Scientist: The target is 2-hydroxy-6-oxo-6-phenylhexa-2,4-dienoate hydrolase from Enterobacterales: MESFFSTTANCRVRWLDLPGSGTPLVFVHGLGCASSYEYPRVVADKNFSGRRAILIDLPGYGYSEKPRDFSYSIKEQAQVVAELIGHLKLEKYFLYGHSMGGSICIEAAELSTANLSGLIVSEPNFHPGGGFFSQQICSVSEANYVSELHNTMIKNESGPWSGSLAAAAPWAVWRGAESMIKGNHWLTIFAQLEKPRSLIFGEQSLPDSDFTQVQNWGINTSVLAECGHCMSWENPAALAGALDSFCKQHE

The starting design is a 68-residue minibinder: MADFEKMSDEELMALAMMLIKEARKEDEDSDDGDGSINSDSRDLLKMIFFIIQILRDRNKHRFFSWFH

Predicted complex (target, then binder):
Amino acid sequence: MESFFSTTANCRVRWLDLPGSGTPLVFVHGLGCASSYEYPRVVADKNFSGRRAILIDLPGYGYSEKPRDFSYSIKEQAQVVAELIGHLKLEKYFLYGHSMGGSICIEAAELSTANLSGLIVSEPNFHPGGGFFSQQICSVSEANYVSELHNTMIKNESGPWSGSLAAAAPWAVWRGAESMIKGNHWLTIFAQLEKPRSLIFGEQSLPDSDFTQVQNWGINTSVLAECGHCMSWENPAALAGALDSFCKQHE
Amino acid sequence: MADFEKMSDEELMALAMMLIKEARKEDEDSDDGDGSINSDSRDLLKMIFFIIQILRDRNKHRFFSWFH
Repeated sequence: MESFFSTTANCRVRWLDLPGSGTPLVFVHGLGCASSYEYPRVVADKNFSGRRAILIDLPGYGYSEKPRDFSYSIKEQAQVVAELIGHLKLEKYFLYGHSMGGSICIEAAELSTANLSGLIVSEPNFHPGGGFFSQQICSVSEANYVSELHNTMIKNESGPWSGSLAAAAPWAVWRGAESMIKGNHWLTIFAQLEKPRSLIFGEQSLPDSDFTQVQNWGINTSVLAECGHCMSWENPAALAGALDSFCKQHE
Repeated sequence: MADFEKMSDEELMALAMMLIKEARKEDEDSDDGDGSINSDSRDLLKMIFFIIQILRDRNKHRFFSWFH
């Protein structure tokens, strides 16, 4: 696993560079997740036709360092993603983010637009207010989340999120959730981006008013069969196919 | 205990969001944030986890549109 020192986070950030050809696709994970835990199964799928893949573990998650003094804000995590792109000297890249990672990628796309070939987001946070889990996480102070609620959420989680959540720093999770609640106008930023972009939803997450709005604007949308929010786990083949198709179209 | 099993998914989600707000208020009203959740906040959180379990059971652990 490769690493670099992020001056934004003041820590070492780790990533996987999975070998392949063509314009690389950079994967950015969601809250309490890790790209190294999640996306190898998508990249290894036969529907993902040998494209180079860069799987960042954000500061606070997975194999990356977990400094107490970093903000873990969406804005600064987007700066870390942009730093990795610059460190790798990517002249062209695709950017993919899921959930919180979608919001991070929307902001990162604004920081590094010239070299961006396209942006793909799956079930992103588009608005202030966060989602159910970010609200639940922030139902207590950071101190009380770190000491008690983080472990309680892990124990009550029956899905694969429990593993990556256990590997995450609880202060990173709480501050990430807080930043999601404060939010930004990510739907507007996504819609106005002057690059190819796509919105992916799992079939079981529909109907969704933001999905309908994006579709009505004529922006590319995809629906993955037989999955909901945790699409990389529930239907990795469909996700691999949707990502590969978009990248081929806009390479 | 309220009969959550008779409520729709939309009603359960609205209730869970209301309980989250109450838990936040109760936690903020605590005398200190010394890393211990008070008993009233903890009771609200237990109800929230119970609602989540009902929603997951109804949706075969695949109902995630609520989570972003």

Where does it sit?

Colleague: Its helices 2 and 3 meet the target's Phe132 and the stretch running to Glu157, while helix 4 and the tail reach toward the target's Gln204, Ser205 and His229. All structures and binding effects here are computed, not measured, and may be mistaken.

Scientist: Each mutant is compared with the parent, the best binder so far. What does p.Ile20Glu do to binding strength?

Colleague: Predicted strength falls sharply. In helix 2, Ile20 rests against the target's Phe132, Gln135 and Gln136, but the mutant has no reliable placement. Burying a charge beside an aromatic ring is probably costly.

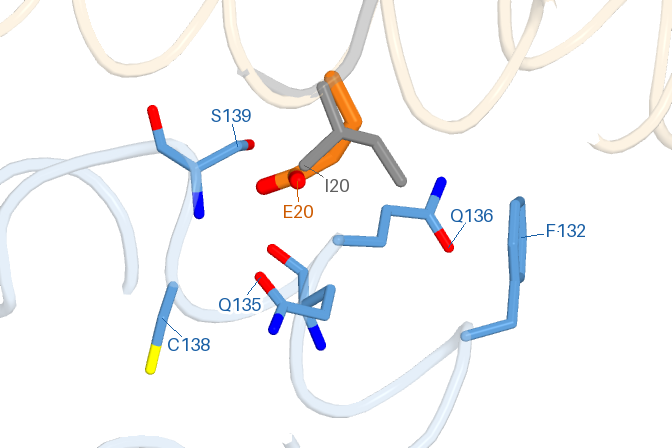
Replacement p.Ile20Glu overlaid on the parent's pose near target Phe132, Gln135 and Gln136, with the old side chain gray, the new orange and target residues blue. The close-ups each come from a single predicted structure, whose polar contacts are dashed; the discussion ignores those that don't recur across predictions.

Scientist: With p.Asp34Asn, p.Ile37Ala, p.Arg42Gln and p.Ile48Val, does the binder become less sticky?

Colleague: Yes, in the prediction, and it sits differently. Loop residue 37 loses its hold on the target's Val140, Asn144, Glu148 and Leu149, and helix 3 loses Arg42's salt bridge to Glu148. Binder positions 34 and 48 have little contact either way, so the lost packing and charge pair are likelier causes.

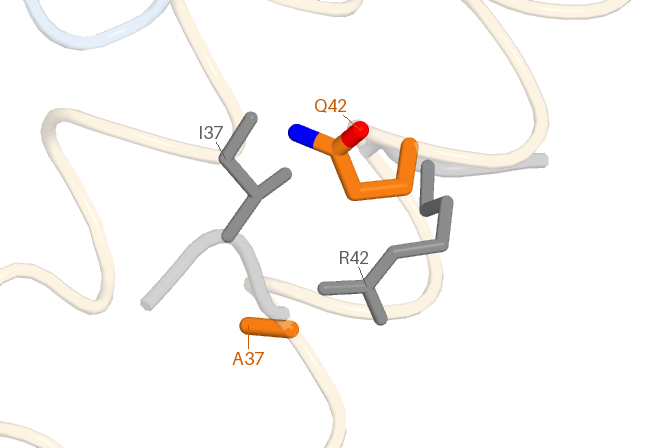
Replacements p.Ile37Ala and p.Arg42Gln, with the parent overlaid on the new pose and no target residue close enough to draw.

Scientist: Should p.Phe49Gln with p.Arg62Leu, p.Phe64Gln and p.Trp66His be avoided?

Colleague: Yes, predicted binding drops steeply, and no convincing complex emerges. The parent's Phe49 lies across the target's Leu149, Thr152, Met153 and Asn156, a patch that polar glutamine may cover poorly. The other replacements, all in helix 4, could share the blame.

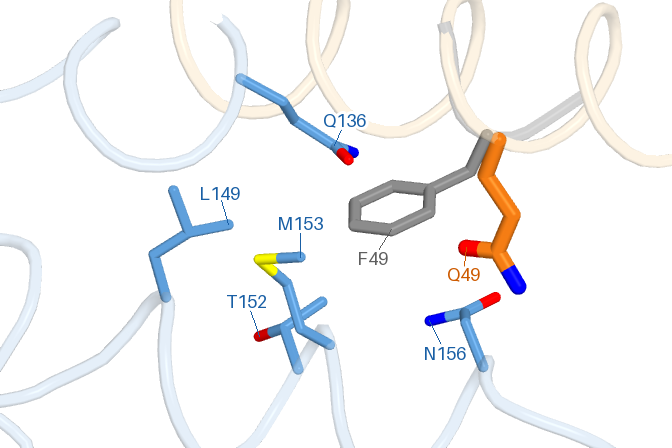
Replacement p.Phe49Gln overlaid on the parent's pose, with target Leu149, Thr152, Met153 and Asn156.

Scientist: Is a mutant with p.Ile20Val, p.Ile52Leu, p.His61Arg and p.Trp66Met likely to gain or lose affinity?

Colleague: Likely to gain, and it becomes the parent. The binder's Val20 and Leu52 stay hydrophobic against target Phe132, while Met66 makes no lasting contact. Where His61 only grazed the target, the longer Arg61 reaches its Gln204 and hydrogen-bonds to its Glu226 backbone. Binder Arg62, Phe64 and Ser65 also gain contacts, though Met13 and Ile37 lose some. Helix 4 may be better seated, but no replacement can take sole credit.

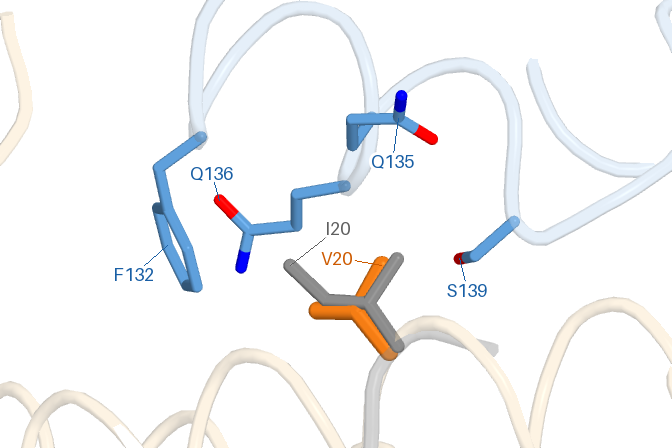
Replacement p.Ile20Val with target Phe132, Gln135 and Gln136.

Scientist: Would you rate p.Phe67Leu positive, negative or null for affinity?

Colleague: Positive, by prediction, so it is carried forward. At the end of helix 4, leucine keeps phenylalanine's packing on the target's Phe132 and Phe133 and adds a backbone-to-backbone hydrogen bond with Phe132. Binder Ile48 now meets that ring too. The smaller side chain may let the chains settle closer.

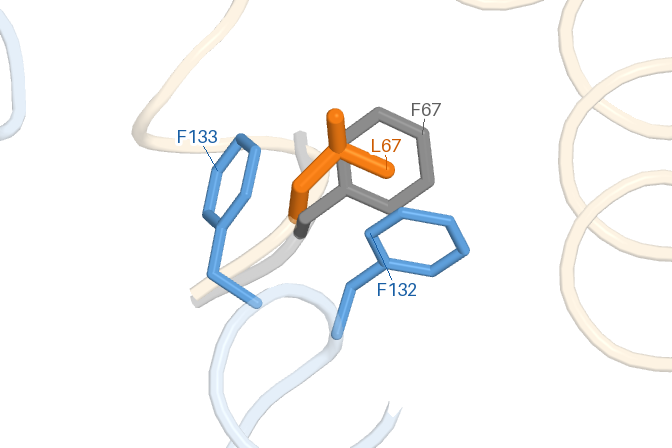
Replacement p.Phe67Leu with target Phe132 and Phe133.

Scientist: What is the impact of p.Met17Gly, p.Ile37Val, p.Leu52Asn and p.Arg61His?

Colleague: Expected binding is much weaker, with no dependable pose. The binder's Met17 and Leu52 both cover target Phe132, which glycine and polar asparagine would do poorly. Its Ile37 also shrinks, and histidine may not reach the target's Glu226 backbone. These effects cannot be separated.

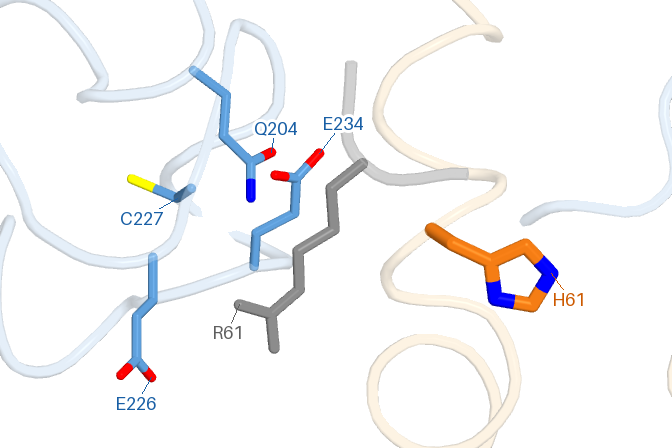
Replacement p.Arg61His with target Gln204 and Glu226.

Scientist: Do p.Ala16Tyr, p.Ala23Val, p.Phe64Leu and p.Leu67Ile make it less sticky?

Colleague: Yes, far less in the model, which cannot place it with confidence. Binder Ala16 already touches target Phe132, so tyrosine may crowd it. Binder Phe64 fits among the target's Phe133, Trp161, His229 and Cys230, where leucine offers less surface, and isoleucine's branching could disturb position 67's backbone bond. Any of these might be responsible.

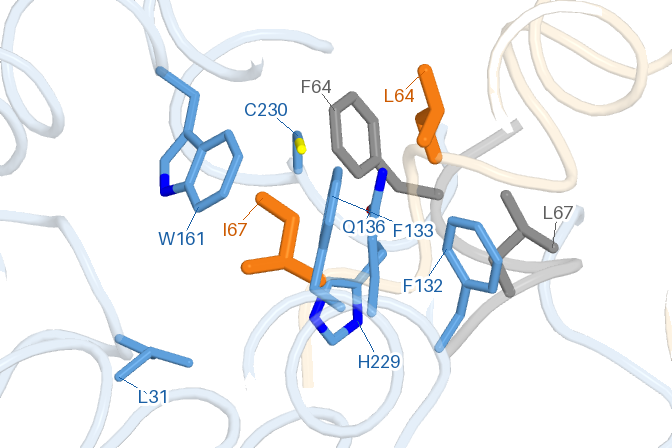
Replacements p.Phe64Leu and p.Leu67Ile with target Phe132, Phe133, Trp161, His229 and Cys230.

Scientist: Is the combination of p.Ala23Gln, p.Ile37Leu and p.Arg42Gln one to avoid?

Colleague: Yes, computed binding drops and the binder shifts. Its Gln23 meets target Ala44 instead of lying near Ser139, Leu37 has no stable partner, and the salt bridge to target Glu148 disappears. Both mutants with Gln42 change pose, suggesting that the arginine helps anchor the binder, though neither isolates it.

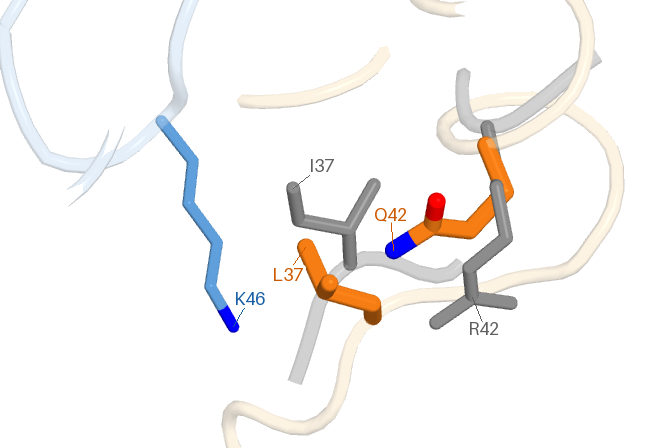
Replacements p.Ile37Leu and p.Arg42Gln, with the parent overlaid on the new pose, near target Lys46.

Scientist: Would affinity rise or fall with p.Ala23Glu, p.Asp27Gly, p.Arg62Leu and p.Ser65Arg?

Colleague: It is predicted to fall a long way, with no credible pose. In the parent, Asp27 hydrogen-bonds to the target's Asn144 and Ser141 backbone, and Ser65 to its Ser205 and His229 backbone. Glycine has no side chain for such bonds, and arginine may be too large to replace serine, although the other replacements could matter too.

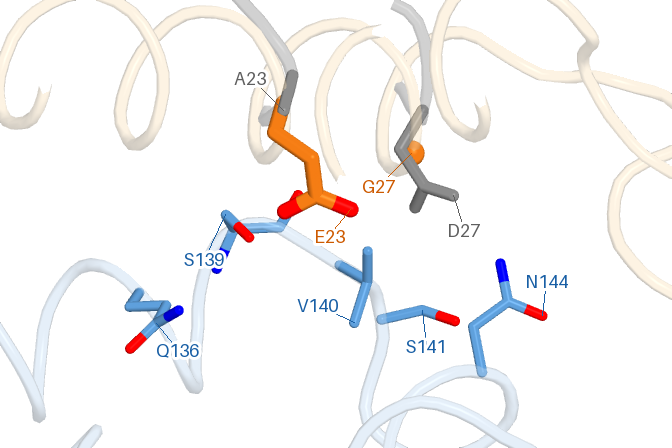
Replacements p.Asp27Gly and p.Ala23Glu overlaid on the parent's pose, with target Ser139, Val140, Ser141 and Asn144.

Scientist: How do you rate p.Ala23Val, p.Ile37Leu and p.His68Arg together?

Colleague: Positive for predicted affinity, making this the new parent. Binder Val23 presses on target Ser139, which alanine only brushed, Leu37 keeps isoleucine's partners, and Leu45 picks up target Leu149. At the tail, histidine's hydrogen bonds to the target's Ser99 and Glu123 backbone give way to Arg68's salt bridges with Glu123 and Asp208, plus packing on Phe201. That charge match is a plausible contributor. Val23 and Leu37 each appear in poorer mutants too, so their company evidently matters.

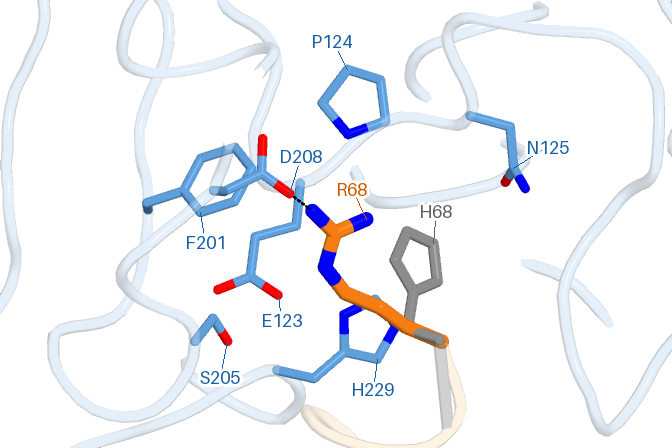
Replacement p.His68Arg with target Glu123, Phe201, Asp208 and His229.

Scientist: How does p.Arg62Thr affect binding strength?

Colleague: It decreases in the prediction. Binder Arg62 lies against target Gln204 and hydrogen-bonds to its backbone, whereas threonine, presumably too short, keeps no contact. Binder Arg61 also loses its bond to target Glu226, and Met17 leaves target Gln135.

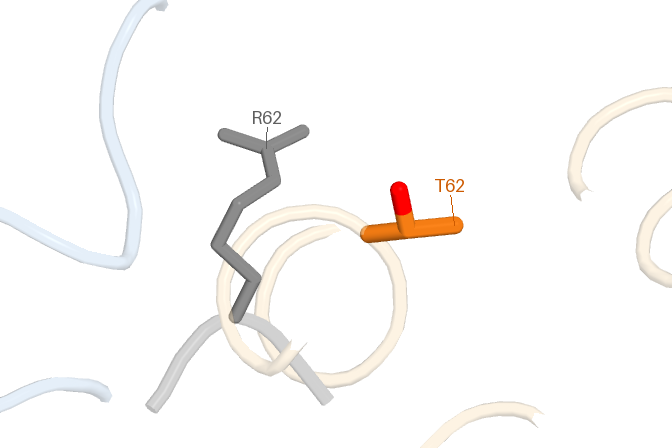
Replacement p.Arg62Thr, with the parent overlaid on the new pose and no target residue within drawing range.

Scientist: With p.Ala16Phe, p.Arg24Pro, p.Phe49Leu and p.Arg68Lys, is the binder less sticky?

Colleague: Yes, much less, the model suggests, and its placement is uncertain. Proline could kink helix 2 where Arg24 hydrogen-bonds to the target's Gln135 and Ser139. Binder position 16 again gains bulk beside target Phe132, and position 49 loses its ring. Lysine keeps the tail's charge, but its own effect is unknown.

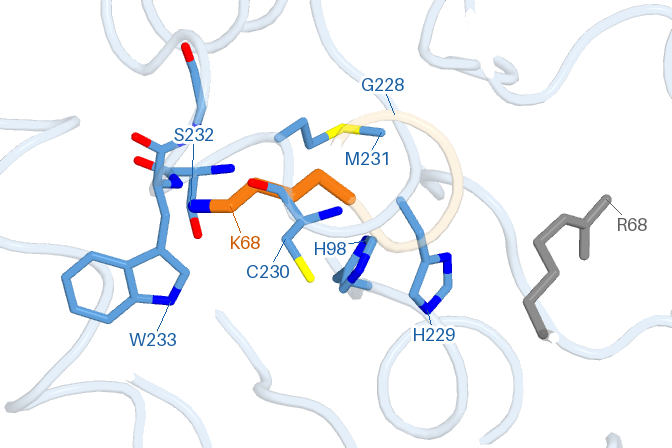
Replacement p.Arg68Lys overlaid on the parent's pose, with target Gly228, His229, Cys230 and Glu234.

Scientist: Should I steer clear of p.Asp34Ala, p.Ser36Lys and p.Phe64Tyr?

Colleague: Not necessarily; the set is predicted to be about neutral, and the parent stays. Binder position 34 has no steady partner, and position 36 bonds to target Asn144 through its backbone, which lysine preserves. Binder Tyr64 gains a hydrogen bond to target Glu157 but loses contact with Trp161.

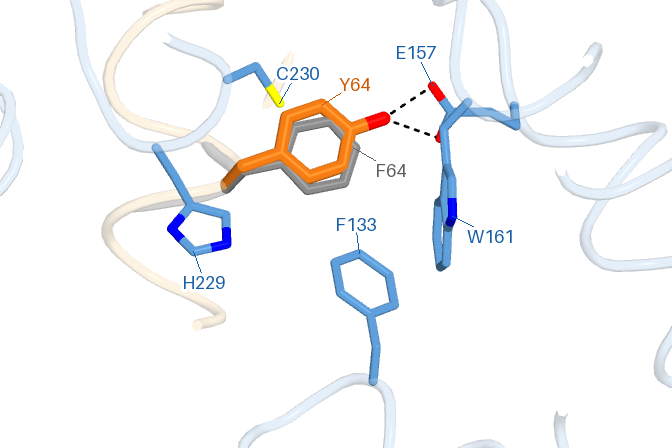
Replacement p.Phe64Tyr with target Phe133, Glu157, Trp161 and His229.

Scientist: Is p.Ser65His likely to gain or lose affinity?

Colleague: It is expected to lose a great deal. Binder Ser65 hydrogen-bonds to both the target's Ser205 and its His229 backbone. Histidine still touches Ser205 and bonds to its backbone, but the His229 link is gone. A small hydroxyl seems to fit here better than a ring.

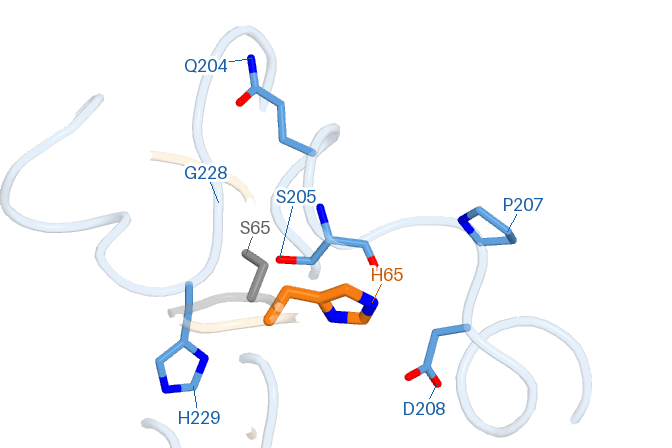
Replacement p.Ser65His with target Ser205 and His229.

Scientist: And p.Phe64Tyr alone: positive, negative or null?

Colleague: Most likely null for predicted affinity, so Phe64 stays. The ring keeps its packing, including target Trp161, and the hydroxyl bonds to target Glu157. Binder Arg62 meanwhile loses its bond to the target's Gln204 backbone, perhaps offsetting that gain.

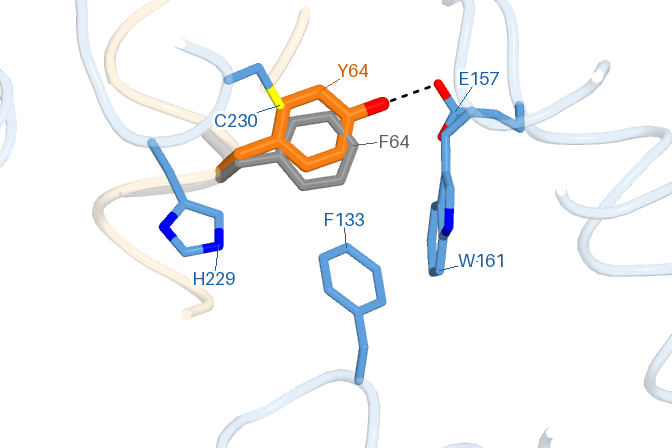
Replacement p.Phe64Tyr with target Phe133, Glu157, Trp161 and Cys230.

Scientist: What effect do p.Leu52Phe, p.Arg56Lys, p.Asn59Gly and p.Leu67Tyr have?

Colleague: Modelled binding strength decreases greatly. Binder Phe52 still meets target Phe132, Lys56 keeps the salt bridge to target Glu157, and position 59 had little contact to lose. But Tyr67 abandons the target's Phe132 and Phe133 for His229, while binder Arg61 and Arg62 lose their hydrogen bonds. The added rings may push helix 4 out of place.

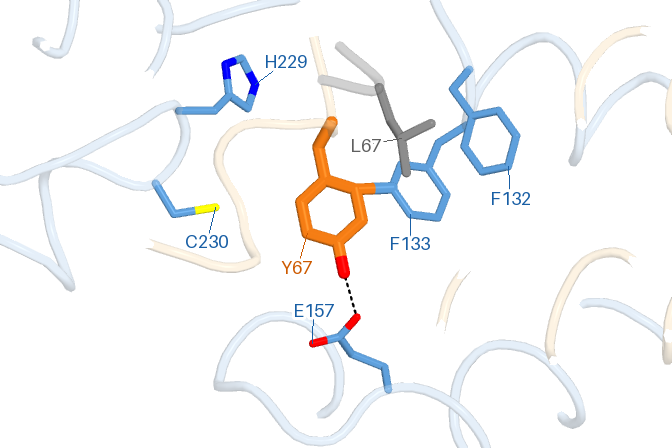
Replacement p.Leu67Tyr with target Phe132, Phe133 and His229.

Scientist: Does stickiness decline with p.Arg42Met, p.Leu52Met, p.Arg61Gln and p.Arg68Glu?

Colleague: Yes, severely in the prediction, and no trustworthy pose remains. Binder Met42 cannot form a salt bridge with target Glu148, and Glu68 would bring negative charge toward the target's Glu123 and Asp208. Lost attraction and new repulsion are plausible causes, though the replacements at 52 and 61 may contribute.

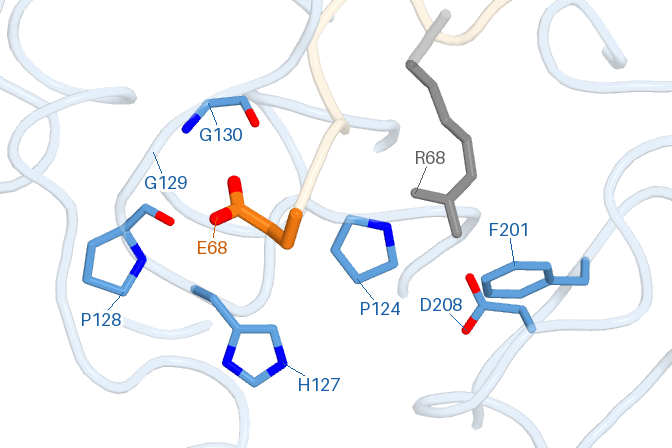
Replacement p.Arg68Glu overlaid on the parent's pose, with target Pro124, Phe201 and Asp208.

Scientist: Which design comes out best?

Colleague: The one carrying p.Ile20Val, p.Ala23Val, p.Ile37Leu, p.Ile52Leu, p.His61Arg, p.Trp66Met, p.Phe67Leu and p.His68Arg. It is predicted to bind far better than the start, with a confidently modelled interface. Its sequence is: MADFEKMSDEELMALAMMLVKEVRKEDEDSDDGDGSLNSDSRDLLKMIFFILQILRDRNKRRFFSMLR

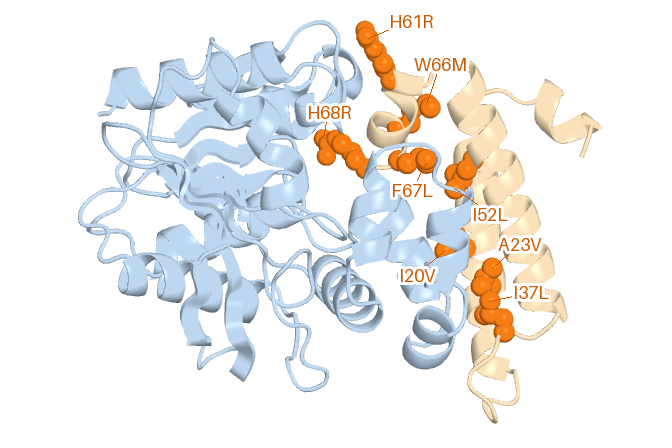
The final complex, with the target pale blue, the binder pale orange and side chains that differ from the start as orange spheres.

Scientist: So what does this target want from a binder?

Colleague: The predictions favor hydrophobic cover for its Phe132, from binder Ala16, Met17, Val20, Ile48, Leu52 and Leu67, with leucine preferred to phenylalanine at 67. Binder Phe49 covers the target's Leu149 and Met153, and either phenylalanine or tyrosine suits position 64, beside target Phe133 and Trp161.

Around that core, they favor positive charges at binder positions 42, 56 and 68, facing the target's Glu148, Glu157, and Glu123 with Asp208, respectively. Binder Arg61 and Arg62 reach target backbone, while Asp27 and the small Ser65 supply close hydrogen bonds.

The clearest things to avoid are glutamate at binder position 20, threonine at 62 and histidine at 65. Bulk at 16, loss of Arg42 and negative charge at 68 also look unfavorable, but that evidence comes only from combined replacements.